The target is the B9 protein family domain-containing protein from Hexamita inflata.

Target sequence: MNLYLTGQLHSVHNINIDNIKIKQQLKLPEGWVLKSGTEQVESQYCQTQDSNEGYILQIPYEYELETGTIKEWPTFTIQLYQKAKKEDILLAQCSYFIPYGDGKSVSKQHLNNDKGYSYGFVNVDNWVFKNNFDQLVEYVKRSDSKQIQKQEDKKEASESK

Starting binder, an 80-residue minibinder: MSENSIEYIRAYPTEDPDGRPFISVLLIEKDPSGKLRLLEGAELRGDEITYYPNPEVPPRPNARERLDRAARELQRELAR

Predicted starting complex, target first:
């Protein structure tokens, strides 16, 4: 199966500090291959709020993924940093599964600091398209059916029903 | 400089956090490694367009004209 995803980190809201940057990482479980795209994307630094609607970022990303399994699903991790002299300071983060269904997905991704307190949210757009998904589902079902048939073909002299 | 980079526009029909629809438009640079960078963005709400340049990027010639054209083309497509 191939999965195509395009999207953006559109905006950050409910943040009252300047000099922030947003990073997003794609995390692939075993059996998933990144065919195209960069696993990490990041915004420009935001020095002042762009509007009353929050910080408008519009950070684009695009991915082509390939997998032979649907046992586990990829995630995005979104991280909020504040600019500092040596290294940026991680303020808050979250993780979420990439959308399972095809088409447009618009969501609020709420961030939490290291103490578990809420610390803003990111408005995120994703558009997913999968091909050969039905074939992969049938392949998995067929493999499971063969496993069940092998168990049934192992005769057990003492078992009933 | 980014001699081997390409530029393209992406337009999205999307919503704000309150569920109000708008069109988000991005002028994107893709370098030879596949890394993306926003050059300038725009948002079309009704007949109003707002521009959001990337402050870390020099202004691109005709960026706003390109963004405006793409936004209004998508708006017309969605109205059909």
């Amino acid at each position: 199966m191939n999965l195509y995803l395009t999207g953006q980190l559109h905006s950050v809201h409910n943040i009252n500090i300047d000099n922030i940057k947003i990073k997003q990482q794609l995390k692939l479980p075993e059996g998933w291959v990144l065919k195209s795209g960069t696993e990490q994307v990041e915004s420009q630094y935001c020095q002042t709020q762009d509007s009353n609607e929050g910080y408008i970022l519009q950070i684009p990303y695009e991915y082509e993924l390939e997998t032979g399994t649907i046992k586990e699903w990829p995630t995005f991790t979104i991280q909020l940093y504040q600019k500092a002299k040596k290294e940026d300071i991680l303020l808050a983060q979250c993780s979420y599964f990439i959308p399972y269904g095809d088409g447009k997905s618009v969501s609020k991704q709420h961030l939490n600091n290291d103490k578990g307190y809420s610390y803003g949210f990111v408005n995120v757009d994703n558009w997913v398209f999968k091909n050969n998904f039905d074939q992969l589902v049938e392949y998995v079902k067929r493999s499971d059916s063969k496993q069940i048939q092998k168990q049934e073909d192992k005769k057990e002299a003492s078992e009933s029903k | 400089m980014s001699e081997n980079s390409i530029e393209y526009i992406r337009a999205y029909p999307t919503e704000d956090p309150d569920g109000r629809p708008f069109i988000s438009v991005l002028l994107i640079e893709k370098d030879p490694s596949g890394k993306l960078r926003l050059l300038e963005g725009a948002e079309l709400r009704g007949d109003e367009i707002t521009y959001y340049p990337n402050p870390e990027v020099p202004p691109r010639p005709n960026a706003r004209e390109r963004l405006d054209r793409a936004a209004r083309e998508l708006q017309r497509e969605l109205a059909r």

All structures and changes in binding described here are a computational model's predictions, not experimental observations.

## Position 14

The binder's Thr14 lies against the target's Asp125 and hydrogen-bonds to it. What does T14M do?

The calculation sees essentially no difference, so the starting binder remains the working design. Methionine gives up the hydrogen bond but touches both Asp125 and the target's His10, perhaps an even trade.

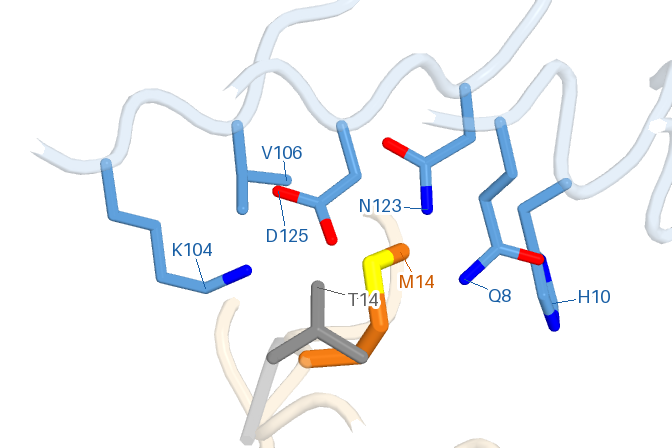
T14M is shown near the target's His10 and Asp125, with the old side chain gray, the new one orange and target residues blue. Dashes in these pictures mark polar contacts in a single prediction; the discussion ignores those that don't recur across predictions.

## Positions 26, 36 and 43

The binder's Leu26 rests on the target's Gln8, Gln58 and Pro60, Leu36 covers Pro60, Tyr61 and Glu62, and Glu43 hydrogen-bonds to His10. How does L26Y/L36R/E43F fare?

It is strongly disfavored by the calculation and is dropped. The model cannot place this variant reliably, so there are no new contacts to read. Three bulkier side chains may crowd the interface.

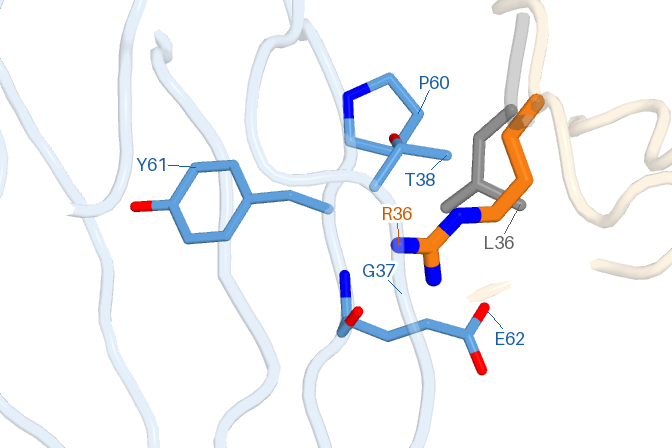
L36R is shown near the target's Pro60, Tyr61 and Glu62, with the variant laid onto the earlier design's pose.

## Position 43

What happens with E43T alone, which shortens the binder side chain bonded to the target's His10?

This variant scores above the start and becomes the working design. Thr43 only grazes His10 and Glu53 of the target, but the pose shifts and the binder's Arg45 forms a salt bridge with Glu53. Removing a negative charge near that glutamate plausibly helps.

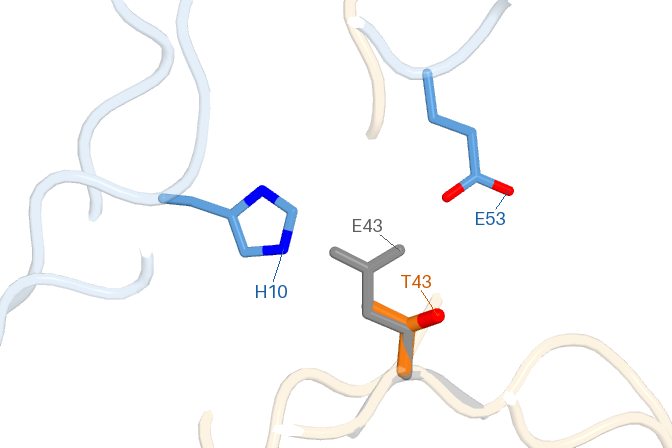
E43T is shown near the target's His10 and Glu53, with the old binder laid onto the new pose.

## Positions 36 and 78

The binder's Leu36 covers the target's Pro60, Tyr61 and Glu62, while the helix residue Leu78 has no lasting target contact. What comes of L36H/L78A?

The variant ranks far worse, has no dependable pose and is set aside. Histidine may suit that patch less well than leucine, or shortening Leu78 may loosen the binder's own fold.

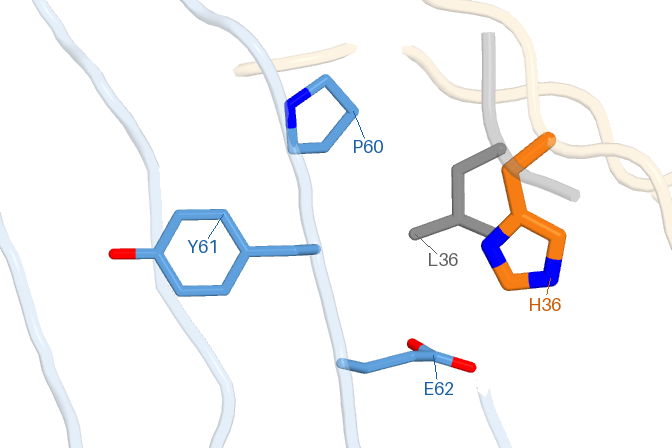
L36H is shown near the target's Pro60, Tyr61 and Glu62, with the variant laid onto the earlier design's pose.

## Positions 9 and 26

Ile9, in the binder's first strand, brushes the target's Arg142 and Ser143, and Leu26 rests on Gln8, Gln58 and Pro60. Where does I9V/L26Q rank?

It ranks better, and both mutations enter the working design. In a shifted pose, Val9 pairs backbone to backbone with Ser143, while Gln26 hydrogen-bonds to Gln8 and the backbone of Gln58. An amide can satisfy polar groups that leucine only covers, though either mutation could account for the gain.

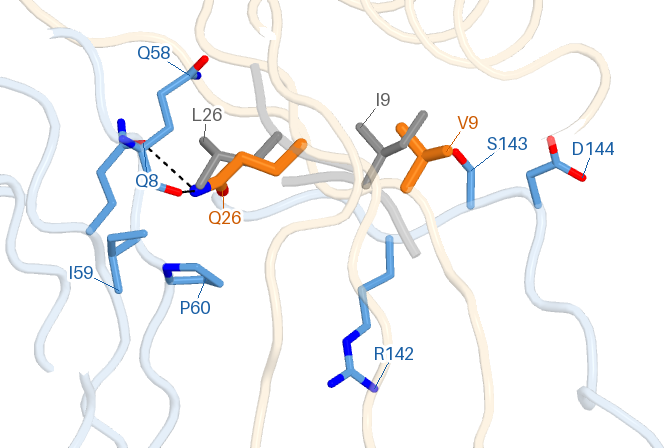
L26Q and I9V are shown with the target's Gln8, Gln58, Pro60, Arg142 and Ser143.

## Positions 11 and 12

The binder's Ala11 pairs through its backbone with the target's Lys141. Tyr12 hydrogen-bonds to Gln8 and Asp125 and also touches Trp127 and Val140. What is the effect of A11V/Y12F?

The variant scores level with the working design and is not kept. Val11 preserves the backbone pairing, and Phe12 still meets Gln8, Asp125 and Trp127. The tyrosine's hydrogen bonds therefore seem dispensable.

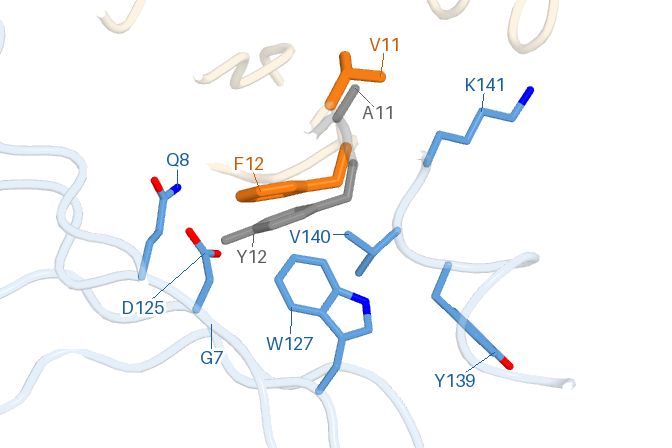
Y12F and A11V are shown with the target's Gln8, Asp125, Trp127 and Lys141.

## Position 6

The binder's Ile6 only skims the target's Ser145, Lys146 and Gln147. What does I6F change?

The ranking is about the same, and isoleucine stays. The ring merely skims Lys146, Gln147 and Ile148, apparently finding no pocket to fill.

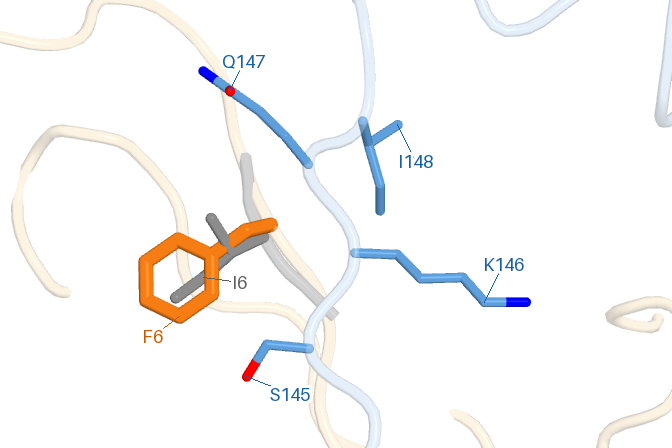
I6F is shown beside the target's Ser145, Lys146, Gln147 and Ile148.

## Positions 24 and 56

The binder's Ser24 hydrogen-bonds to the target's Gln8 and Gln58. Its loop residue Glu56 lies against Gln44 and bonds to the backbone of Tyr45. How does S24I/E56N compare?

It scores far below the working design and is discarded. Ile24 touches Gln8 without bonding, and the shorter Asn56 hardly reaches Gln44. The salt bridge from the binder's Arg10 to the target's Glu62 also goes. Lost polar contacts probably explain the drop, but the two sites cannot be separated.

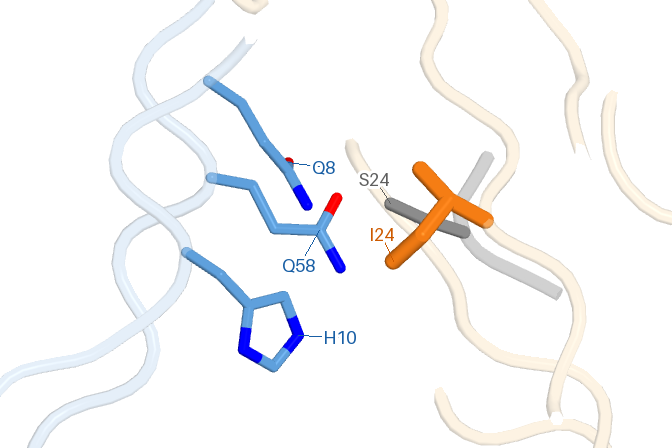
S24I is shown with the target's Gln8, His10 and Gln58.

## Positions 17, 25 and 26

The binder's Pro17 nestles among the target's His13, Lys108, Phe121 and Asn123. Val25 bonds through its backbone to Gln58, and Gln26 bonds to Gln8 and the Gln58 backbone. What follows from P17L/V25A/Q26L?

The calculation strongly disfavors it, so the working design stands. Ala25 keeps its backbone bond, but Leu17 touches less of the target and Leu26 cannot make glutamine's hydrogen bonds. The pose shifts, and the binder's Val9 parts from the target's Ser143. This fits a preference for glutamine at 26 without proving it.

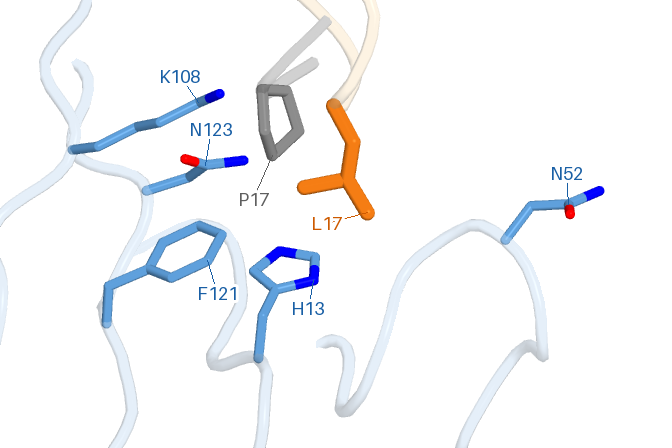
P17L is shown with the target's His13, Lys108, Phe121 and Asn123.

## Positions 1, 9 and 26

The binder's Met1 has no stable target contact, Val9 pairs with the target's Ser143, and Gln26 bonds to Gln8 and Gln58. What about M1E/V9T/Q26Y?

This variant ranks far worse and is left behind, its placement uncertain. Both variants with Tyr26 lack a reliable pose, hinting that the ring is too large there, although each carries other mutations.

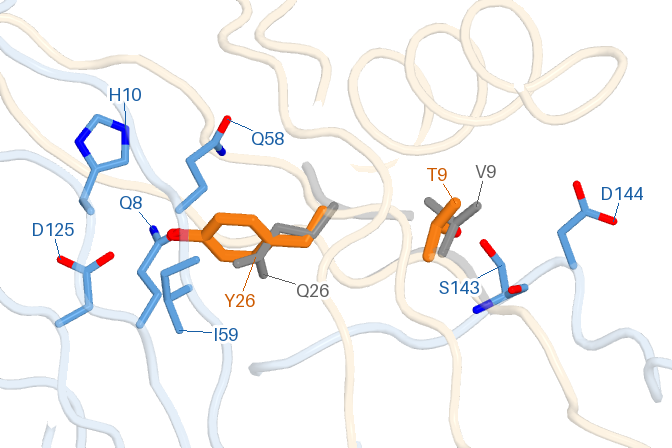
Q26Y and V9T are shown near the target's Gln8, Gln58 and Ser143, with the variant laid onto the earlier design's pose.

## Positions 12, 36 and 54

The binder's Tyr12 contacts the target's Gln8, Asp125, Trp127 and Val140, Leu36 covers Pro60 through Glu62, and Asn54 touches Gln44. How is Y12N/L36S/N54Y judged?

It scores below the working design and is not adopted. Asn12 retains Asp125 and Trp127, and Tyr54 still meets Gln44, but Ser36 scarcely reaches its patch. The binder's Glu56 also loses its bond to the target's Tyr45. Losing leucine's nonpolar cover is one plausible cause.

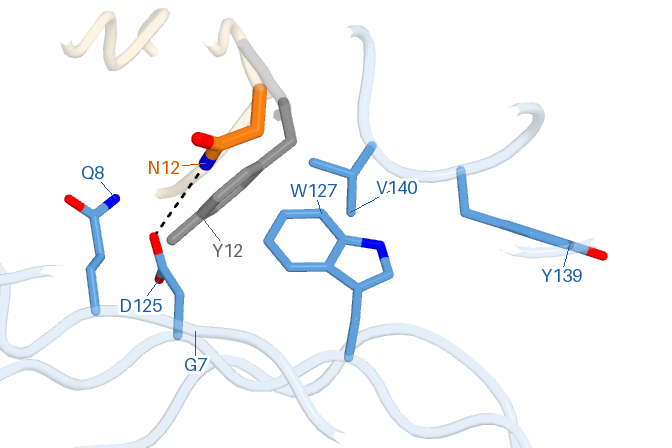
Y12N is shown with the target's Gln8, Asp125, Trp127 and Val140.

## Positions 11, 12 and 25

The binder's Ala11 and Val25 make backbone bonds to the target's Lys141 and Gln58, respectively, while Tyr12 spans Gln8, Asp125, Trp127 and Val140. What does the model make of A11T/Y12A/V25G?

The variant is favored by the calculation and becomes the working design. Both backbone bonds survive, Ala12 touches just Trp127 and Val140, and the binder's Asn4 now meets the target's Ile148 and Gln149. Less bulk may let the first strand settle along the target, but no single mutation can take the credit.

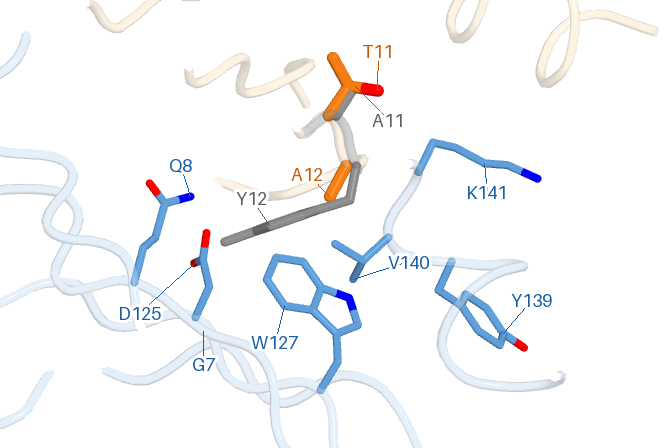
Y12A and A11T are shown with the target's Trp127, Val140 and Lys141.

## Positions 5 and 14

The binder's Ser5 pairs backbone to backbone with the target's Ile148, and Thr14 hydrogen-bonds to Asp125. Where does S5V/T14E land?

It falls far below the working design, and neither mutation is kept. Glu14 bonds to the target's Gln8 but puts a negative charge beside Asp125, a likely repulsion that the tolerated methionine avoids. Val5 loses its hold, and the binder's Glu7 unpairs from the target's Lys146, so strand fraying may contribute too.

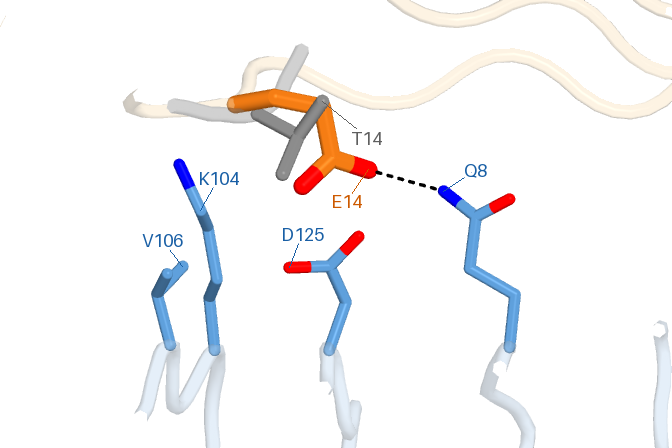
T14E is shown with the target's Gln8, Lys104, Val106 and Asp125.

## Positions 7, 12 and 66

The binder's Glu7 pairs with the backbone of the target's Lys146 and touches Ile148, while Ala12 sits against Trp127 and Val140. Arg66, in the helix, forms a salt bridge and a hydrogen bond with Asp144. What does E7D/A12I/R66K bring?

It ranks far worse and goes no further. Neither Asp7 nor Lys66 holds a steady contact, Ile12 meets Gln8 and Asp125 instead, and the binder's Ser5 unpairs from Ile148. Preserving charge seems insufficient: aspartate is shorter and less suited to strands, and lysine lacks arginine's broad hydrogen-bonding group.

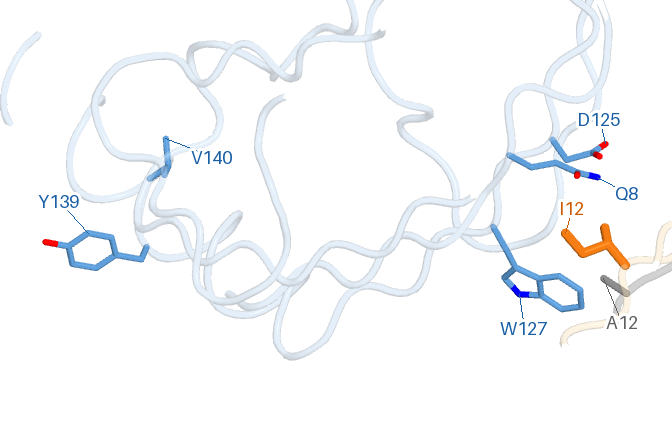
A12I is shown with the target's Gln8, Asp125, Trp127 and Val140.

## Positions 1 and 38

The binder's Met1 now touches the target's Asp153, and Leu38 leans on Gln58. How does M1A/L38M turn out?

The calculation heavily disfavors the variant and finds no trustworthy pose, leaving the working design unchanged. The modest contacts at stake do not explain so large a drop.

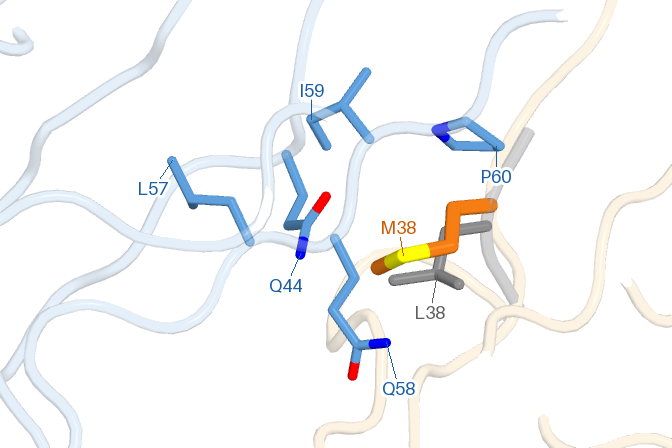
L38M is shown near the target's Gln44, Gln58 and Pro60, with the variant laid onto the earlier design's pose.

## Positions 12 and 15

The binder's Ala12 touches the target's Trp127 and Val140. Glu15 forms a salt bridge with Lys104 and a backbone bond to Asn123. What results from A12P/E15Q?

It scores far below the working design, cannot be positioned with confidence and is dropped. Proline lacks a backbone NH and may distort the strand, while neutral glutamine cannot form the salt bridge.

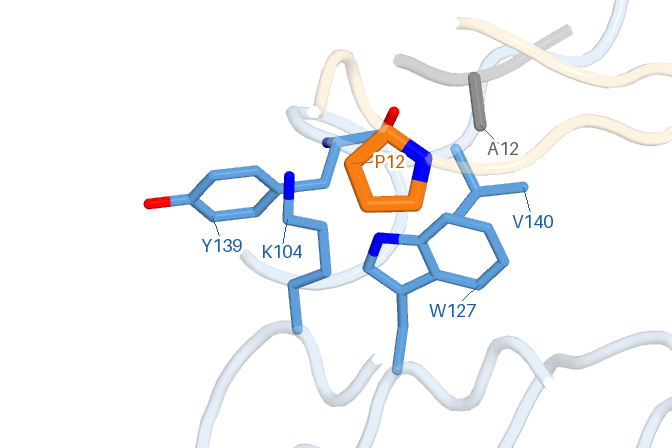
A12P is shown near the target's Trp127 and Val140, with the variant laid onto the earlier design's pose.

## What this target wants

The best design carries I9V/A11T/Y12A/V25G/L26Q/E43T. It ranks far better than the start, with a confidently predicted interface.

Final sequence: MSENSIEYVRTAPTEDPDGRPFISGQLIEKDPSGKLRLLEGATLRGDEITYYPNPEVPPRPNARERLDRAARELQRELAR

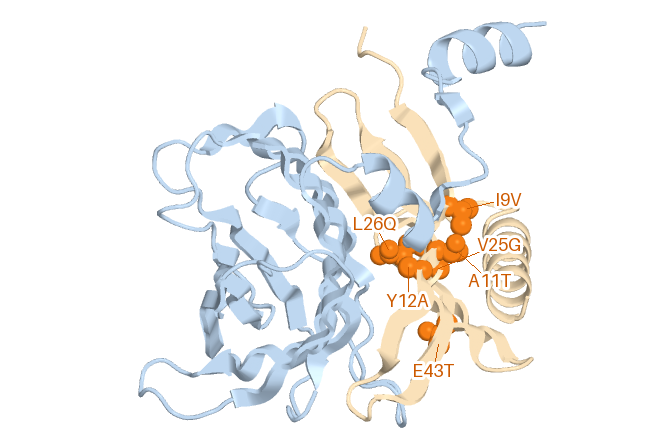
The whole final complex is shown with the target pale blue, the binder pale orange and side chains that differ from the start as orange spheres.

The predictions favor a first strand whose residues 5, 7, 9 and 11 pair with the target's backbone at Ile148, Lys146, Ser143 and Lys141. Alanine suffices at binder position 12, against the target's Trp127 and Val140.

Around the target's Gln8 and Gln58, they favor hydrogen-bonding side chains, the binder's Ser24 and Gln26. Nonpolar contact comes from the binder's Leu36 over the target's Pro60 and Tyr61, and from its Pro17 beside His13 and Phe121. Charges are complementary: the binder's Arg10, Glu15, Arg45 and Arg66 meet the target's Glu62, Lys104, Glu53 and Asp144, respectively.

The clearest single gain comes from a small, neutral threonine replacing glutamate at binder position 43. The other cautions rest on combined mutations and are less certain. The predictions favor avoiding an acid at 14, proline or isoleucine at 12, tyrosine at 26, polar replacements at 36, and shorter side chains at 7, 56 and 66.